The target is a eukaryotic iron-binding zinc finger CDGSH type domain-containing protein.

Target sequence: MSVVVRAGQINAEIKKDVDKVVDMLKAEDLPKKAVFCRCWKSKKFPYCDGAHAKHNTETGDNVGPLIVEKAA

Starting nanobody, numbered sequentially along the chain: QVQLVESGGGLVQAGGSLRLSCAASGRTKDITMRGWFRQAPGKERDIVAAIMISGDPTYYADSVKGRFTISRDNAKNTVYLQMNSLKPEDTAVYYCNAEYINYKDYEAYTSWGQGTQVTVSS

Predicted complex (target, then binder):
Amino acid sequence: MSVVVRAGQINAEIKKDVDKVVDMLKAEDLPKKAVFCRCWKSKKFPYCDGAHAKHNTETGDNVGPLIVEKAA
Amino acid sequence: QVQLVESGGGLVQAGGSLRLSCAASGRTKDITMRGWFRQAPGKERDIVAAIMISGDPTYYADSVKGRFTISRDNAKNTVYLQMNSLKPEDTAVYYCNAEYINYKDYEAYTSWGQGTQVTVSS
Repeated sequence: MSVVVRAGQINAEIKKDVDKVVDMLKAEDLPKKAVFCRCWKSKKFPYCDGAHAKHNTETGDNVGPLIVEKAA
Repeated sequence: QVQLVESGGGLVQAGGSLRLSCAASGRTKDITMRGWFRQAPGKERDIVAAIMISGDPTYYADSVKGRFTISRDNAKNTVYLQMNSLKPEDTAVYYCNAEYINYKDYEAYTSWGQGTQVTVSS
């Protein structure tokens, strides 16, 4: 299966069958250190799976995750 | 301040197996990702596998899926790369890395090991 990426799209891959990709999470349900995808390529979206490292290597980009750490 | 030391490289026949280790020291609690990369002669360094510390999701390059497995041992601050069904094209210097946050400046950094040679003979 091939994916056609349009110029200017930030999200080429994630949940293309819905109107808008939204994830709502409650703070109490997060792990102590929650690591979220900002590359739009994680197979564990909205959580980071390391796909940003491949993206950066291939394109020379500097994308990294959003990290949310709960207070102790 | 994260230091990384790779070990386990060597010469192995095609079809064989090898396990690489990467021990981390220093501020290991700040690490967010551990990875393995490789660089063959005359080629650019390329990703092999990665593991995110939170929840342990893994990433693999297509060329190694099904043959290589990344794993970690938290007690030893060590990640491993189990390499099975090795091919001559897997010959490269293998580097481990770690992405981490320095909480003095809240910026992201990457540390690299010195590399370990893997040679696969046919």

Every structure and binding outcome here comes from computation, and none has been measured.

Q: If D30Q and M52Y are adopted in the starting nanobody, are they worth keeping?

A: No, predicted binding declines. The changes remove a negative charge from CDR1 and put a bulky ring in CDR2. Neither design can be placed reliably on the target, so contacts cannot explain the decline.

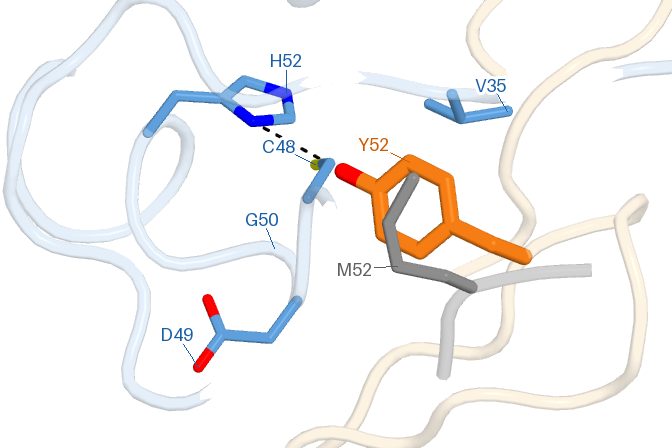
M52Y near target Val35, Cys48 and Asp49, with the old side chain gray, the new one orange and target residues blue. These views use one predicted model apiece and draw its polar contacts as dashes; the text goes by what most predictions agree on, which may be fewer bonds.

Q: Does a variant with D30Y, E99I and Y103W bind better or worse than the running best, still the starting design?

A: Worse; modelled binding drops. Hydrophobic bulk replaces acidic side chains in CDR1 and CDR3, and a CDR3 ring grows. The pose remains uncertain, leaving no trustworthy contacts to interpret.

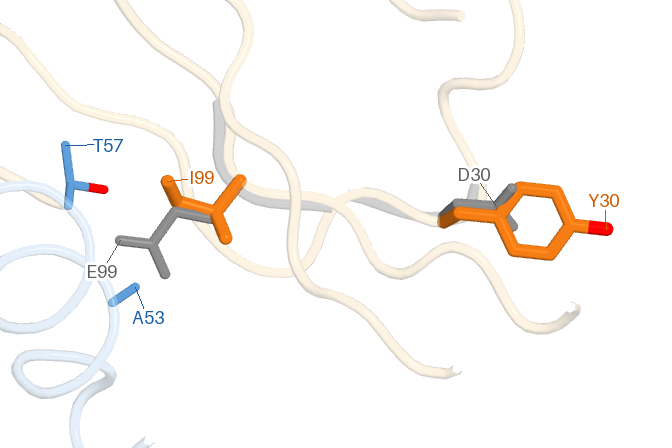
E99I and D30Y with target Ala53 and Thr57, the old binder laid onto the new pose.

Q: Do M33V and D105G reduce binding?

A: Yes, the prediction is that they do. Shortening a CDR1 side chain and removing one from CDR3 still gives no dependable pose, so the cause is unclear. The starting design stays.

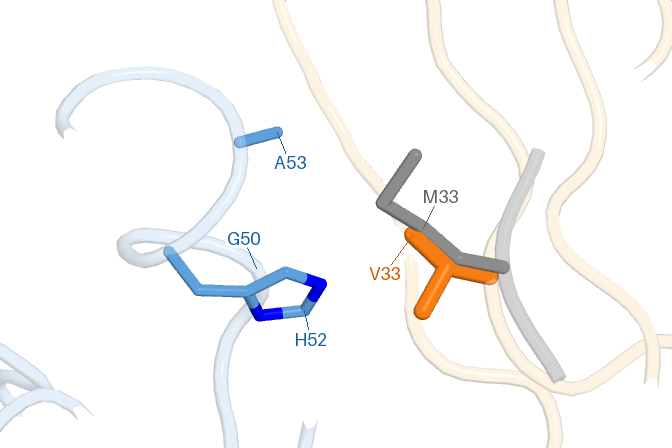
M33V near target Gly50, His52 and Ala53.

Q: Would T32V and A108L be worth keeping?

A: Yes, predicted binding improves, and a credible pose emerges. Binder Val32 in CDR1 grazes target Lys33, Val35 and Ile67, while binder Leu108 in CDR3 rests against target Pro65. Losing a hydroxyl and gaining a longer hydrocarbon plausibly suit this largely nonpolar patch, though the two effects cannot be separated. Both changes enter the running best.

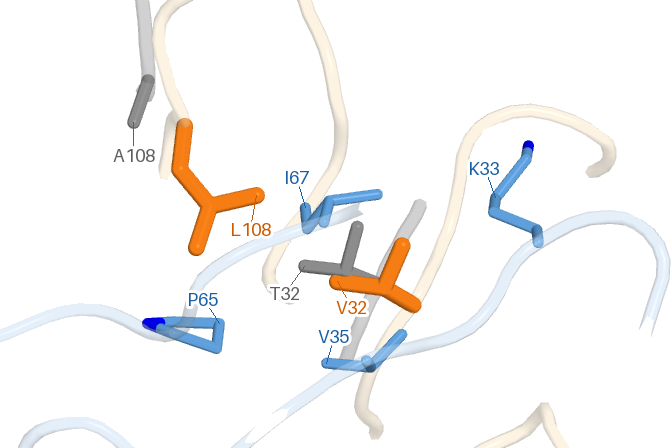
T32V and A108L with target Lys33, Val35, Pro65 and Ile67.

Q: With S54Y and P57G in CDR2, is binding better or worse than in the running best?

A: Better, by prediction, and both are carried forward. Binder Ser54 hydrogen bonds to the backbone of target Lys33, whereas tyrosine lies against that residue, displacing binder Ile101 as a packing partner. Replacing binder Pro57 with glycine loosens contact with target Lys44 and Asp49, but binder Asp56 gains a salt bridge to that lysine. A more flexible loop may allow this rearrangement.

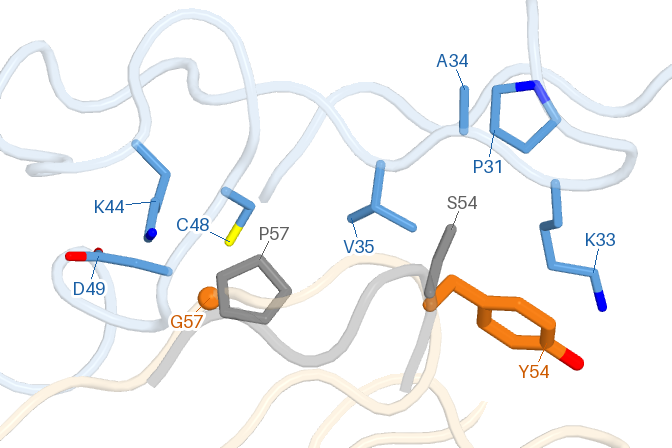
P57G and S54Y with target Lys33, Lys44, Cys48 and Asp49.

Q: Do M33I, N102D and T110I reduce binding?

A: Yes, predicted binding falls sharply. Binder position 33 in CDR1 shifts its light contacts from target Gly50, His52 and Ala53 to Cys48, His52 and Pro65. The two CDR3 positions make no lasting contact before or after. The contacts do not explain so large a loss, and the changes are dropped.

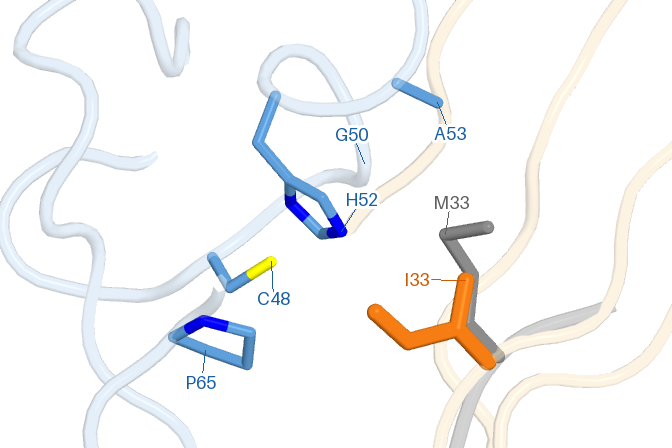
M33I with target Cys48, Gly50, His52, Ala53 and Pro65.

Q: If Y54R and Y59V are adopted, do they earn their place?

A: No, modelled binding declines steeply. Binder Arg54 still lies against target Lys33, but brings positive charges together. Binder Tyr59 in CDR2 covers target Gly50, Ala51 and Lys54 and shares a backbone hydrogen bond with Asp49; valine retains only the glycine and alanine. The salt bridge from binder Asp56 also goes. Repulsion and reduced coverage may both contribute.

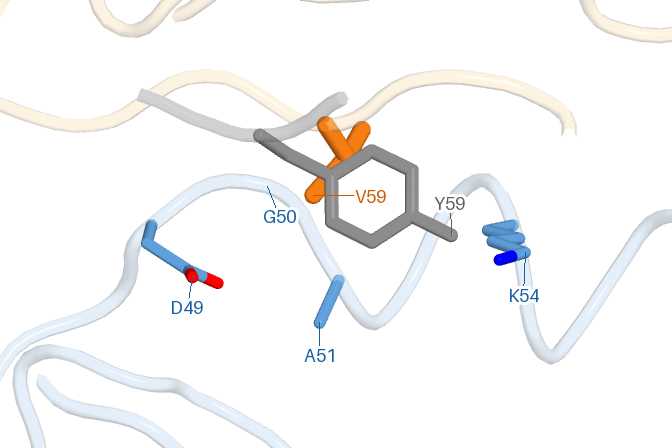
Y59V with target Asp49, Gly50, Ala51 and Lys54.

Q: Would a variant with A50N and I101Y bind better or worse than the running best?

A: Much worse, as predicted. Binder Ala50 in CDR2 only brushes target Asp49 and Gly50, and asparagine adds a hydrogen bond to that glycine's backbone. In CDR3, Tyr101 meets target Ile67 as isoleucine does, but nearby binder Tyr103 loses its packing against target Glu69. The larger side chains may disturb the fit more than the new bond helps.

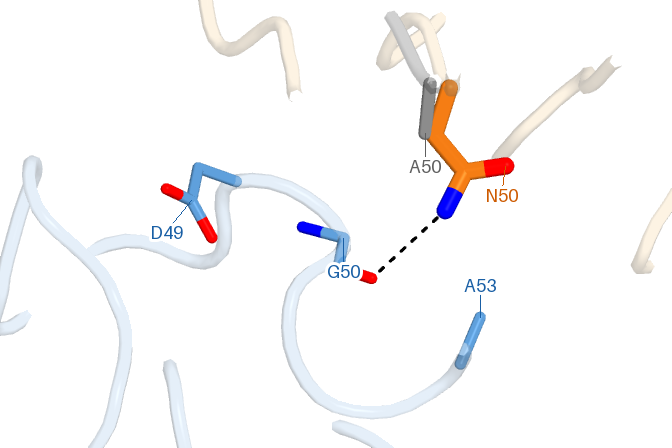
A50N with target Asp49, Gly50 and Ala53.

Q: Do M33I, G55Q and K104R reduce binding?

A: No, they increase predicted binding, and all three join the running best. Binder Gly55 in CDR2 has no steady partner, but glutamine hydrogen bonds to the backbones of target Val35 and Cys48 and nestles against Val35 and Tyr47. Binder Ile33 makes only light contact, and Arg104, like the lysine, makes none that lasts.

CDR1 also engages target Lys33, through a backbone hydrogen bond from Lys29, a salt bridge from Asp30 and packing from Val32. Meanwhile binder Asp56 loses its salt bridge, and Glu99 loses its hydrogen bond and packing with target His52. The glutamine is the likeliest contributor, although it is not tested alone.

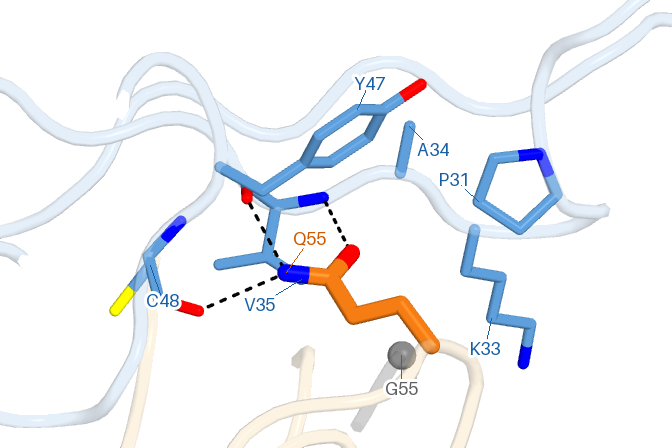
G55Q with target Val35, Tyr47 and Cys48.

Q: Are A50S, Y59W and I101D worth keeping?

A: No, predicted binding declines greatly, and the pose becomes unreliable. In the running best, binder Ala50 and Tyr59 meet the target loop at Asp49 and Gly50, while binder Ile101 leans on target Ile67. A charge facing that isoleucine could be costly, as could extra bulk against the loop, but there are no dependable new contacts to check.

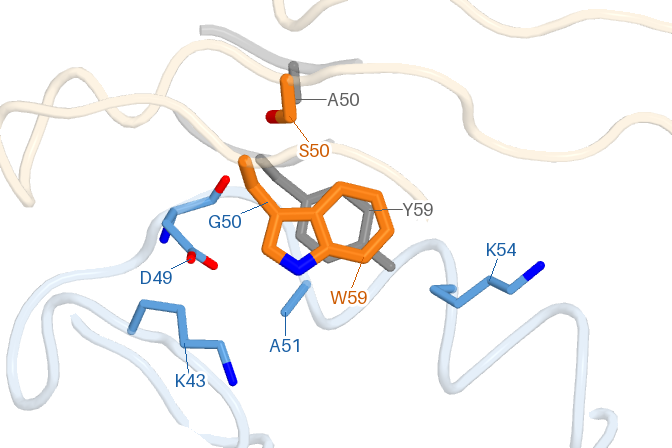
Y59W and A50S with target Asp49, Gly50, Ala51 and Lys54, the variant laid onto the earlier design's pose.

Q: How does a variant with K29R, A50P and Y54T compare with the running best?

A: It is expected to bind far worse. Binder Arg29 preserves the backbone hydrogen bond to target Lys33, and Pro50 presses closer to target Gly50. Binder Thr54 gains a hydrogen bond to the Lys33 backbone but lacks tyrosine's reach to target Lys32. Binder Val32 and framework Phe37 also lose their packing, suggesting that the fit loosens well beyond the changed positions.

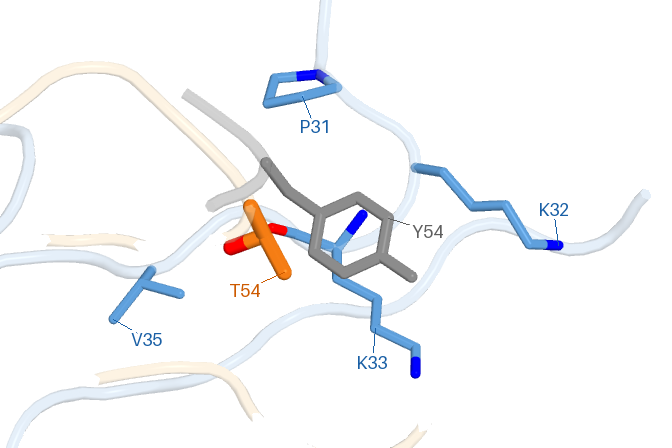
Y54T with target Pro31, Lys32, Lys33 and Val35.

Q: Do V32I and E99T reduce binding?

A: Yes, in the model they do. Binder Ile32 keeps target Val35 but exchanges Lys33 for Ile67, and Thr99 gives up glutamate's faint contact with target His52. Framework residues Phe37 and Ile47 of the binder both lose their packing against Ala53 in the target helix, so a shift in seating may be responsible.

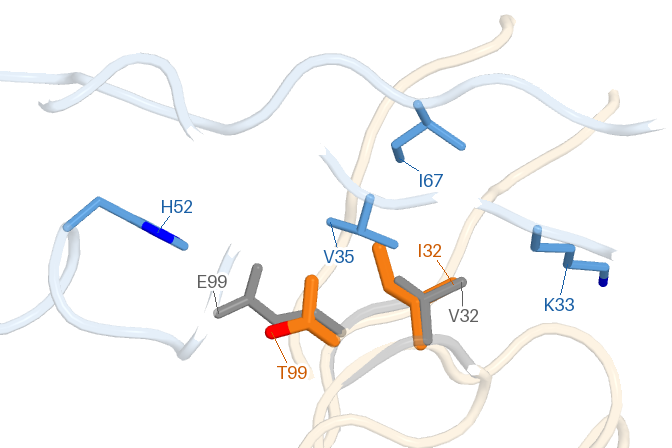
V32I and E99T with target Lys33, Val35, His52 and Ile67.

Q: If K29S and M52G are adopted, should they stay?

A: No, computed binding declines heavily. Binder Ser29 keeps the backbone hydrogen bond to target Lys33. Binder Met52, however, lies across target Val35, Cys48 and Asp49, and glycine reaches none of them. Binder Ile47, Tyr59 and Leu108 each lose packing too. Emptying this central spot is the likelier cause, and a new hydrogen bond from binder Glu99 to target His52 does not make up the loss.

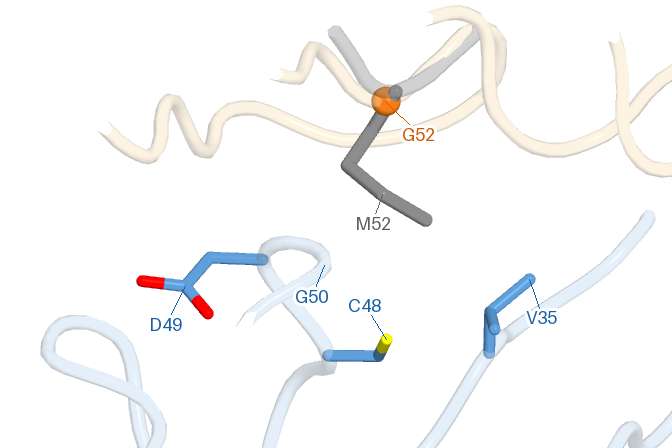
M52G with target Val35, Cys48, Asp49 and Gly50.

Q: Does a variant with M52H and E99Y bind better or worse than the running best?

A: Far worse by prediction, with no reliable pose. A rigid, polar ring may fit poorly where binder Met52 adapts to target Val35, Cys48 and Asp49. Tyrosine also adds bulk where binder Glu99 only skims target His52, so either change could be responsible.

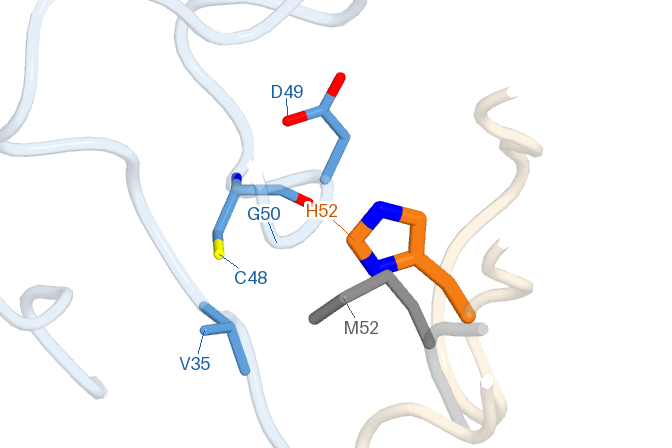
M52H with target Val35, Cys48, Asp49 and Gly50.

Q: Do the conservative changes I33V and Y54F reduce binding?

A: Yes, predicted binding is lower. Binder Val33 still grazes target His52 but no longer Cys48. Binder Phe54 keeps target Lys33 and loses Lys32, hinting that tyrosine's hydroxyl extends its useful reach. The salt bridge from binder Asp30 and packing from Phe37 disappear, although binder Glu99 regains its hold on target His52.

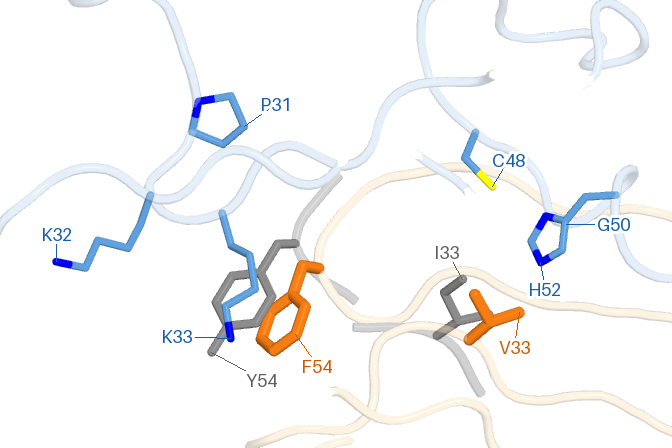
Y54F and I33V with target Lys32, Lys33, Cys48 and His52.

Q: Would V32T, Y54L and Y59W be worth adopting?

A: No, modelled binding declines sharply. Binder Thr32 only brushes target Ile67, giving up valine's packing against Lys33 and Val35. Binder Leu54 trades target Lys32 for Val35, and Trp59 loses target Gly50 while keeping tyrosine's other partners. Binder Lys29 and Asp30 also release target Lys33. The weakened CDR1 grip may account for much of the loss.

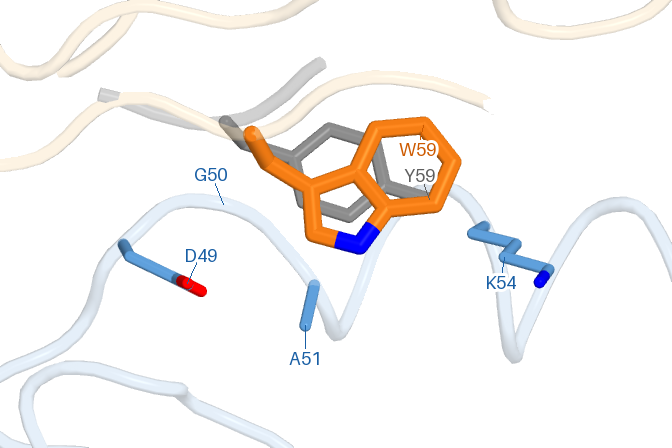
Y59W with target Asp49, Gly50, Ala51 and Lys54.

Q: With Y59R and Y103G, is binding better or worse than in the running best?

A: Much worse, the model predicts. Binder Arg59 forms a salt bridge with target Asp49, but brings its charge near target Lys54 and loses tyrosine's packing there and at Gly50. Binder Asp46 loses its salt bridge to that lysine. Binder Gly103 abandons tyrosine's hydrogen bonds to target Lys33 and Glu69. The new ion pair apparently cannot repay these losses.

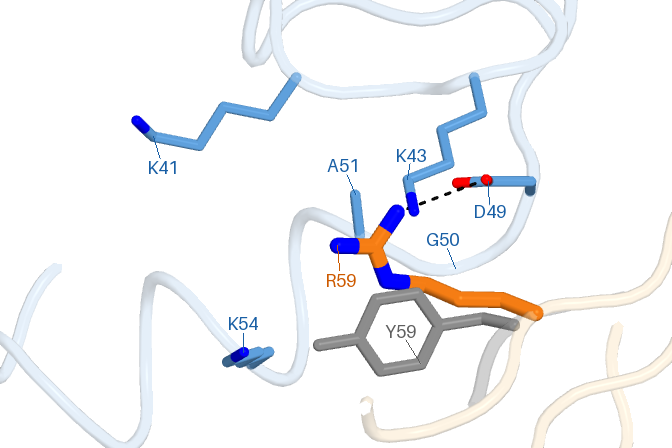
Y59R with target Asp49, Gly50, Ala51 and Lys54.

Q: Do K29L and Y103L reduce binding?

A: Yes, by a large predicted margin. Binder Leu29 loses the backbone hydrogen bond to target Lys33. Binder Leu103, lacking tyrosine's length and hydroxyl, holds neither Lys33 nor Glu69 of the target. Binder Val32 and Tyr54 lose some packing along the same stretch, suggesting that these contacts support one another.

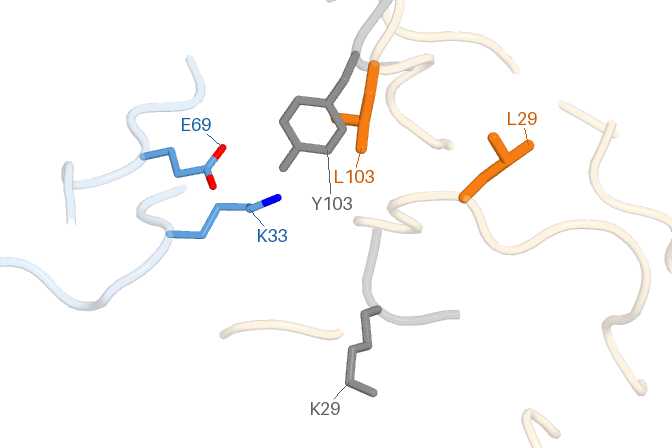
Y103L and K29L with target Lys33 and Glu69.

Q: If M52V and L108V are adopted, are they worth keeping?

A: No, predicted binding declines. Binder Val52 retains methionine's partners, target Val35, Cys48 and Asp49. Binder Val108 only grazes target Ile67, whereas leucine sits against both Pro65 and Ile67. Binder Asp30 also loses its salt bridge. The shorter reach at 108 is a plausible cause, though the changes are not separated.

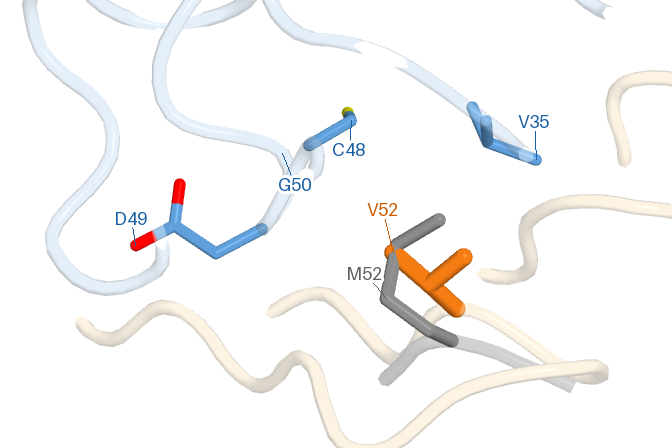
M52V with target Val35, Cys48, Asp49 and Gly50.

The best design overall carries T32V, M33I, S54Y, G55Q, P57G, K104R and A108L. It is predicted to bind far better than the start, with a confidently modelled interface.

Final sequence: QVQLVESGGGLVQAGGSLRLSCAASGRTKDIVIRGWFRQAPGKERDIVAAIMIYQDGTYYADSVKGRFTISRDNAKNTVYLQMNSLKPEDTAVYYCNAEYINYRDYELYTSWGQGTQVTVSS

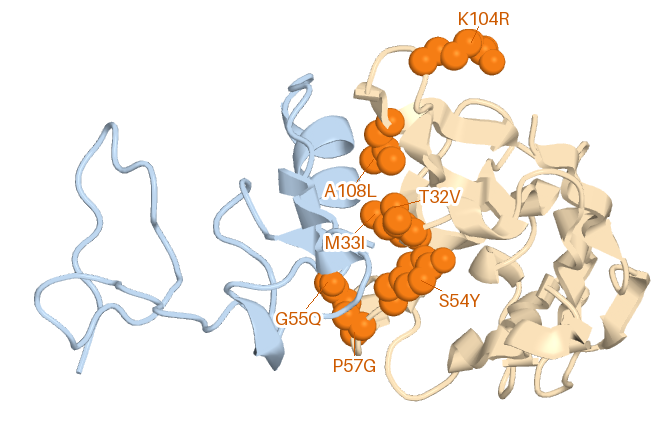
The whole final complex, with the target pale blue, the binder pale orange and side chains that differ from the start as orange spheres.

So what does this target want from a binder? Since every trial combines changes, preferences at single positions remain inferences. The predictions favor surrounding target Lys33 with a backbone hydrogen bond from binder position 29, an acid at 30, valine at 32, and tyrosines at 54 and 103, the latter also bonding to target Glu69. They favor hydrophobic side chains of the right length on target Val35, Pro65 and Ile67, supplied by binder Val32, Ile101 and Leu108.

Along the target loop from Tyr47 to Gly50, they favor an adaptable nonpolar side chain such as methionine at binder position 52, glutamine at 55 to bond with exposed backbone, a small alanine at 50 and tyrosine at 59. The binder's framework completes the interface, with Phe37 and Ile47 against target Ala53 and Asp46 paired with target Lys54.

The predictions argue against positive charge at binder positions 54 and 59, which face target lysines, against glycine or a ring at 52, and against shortening 103 or 108. They also give little reason to pursue an extra hydrogen bond or salt bridge at the expense of existing packing.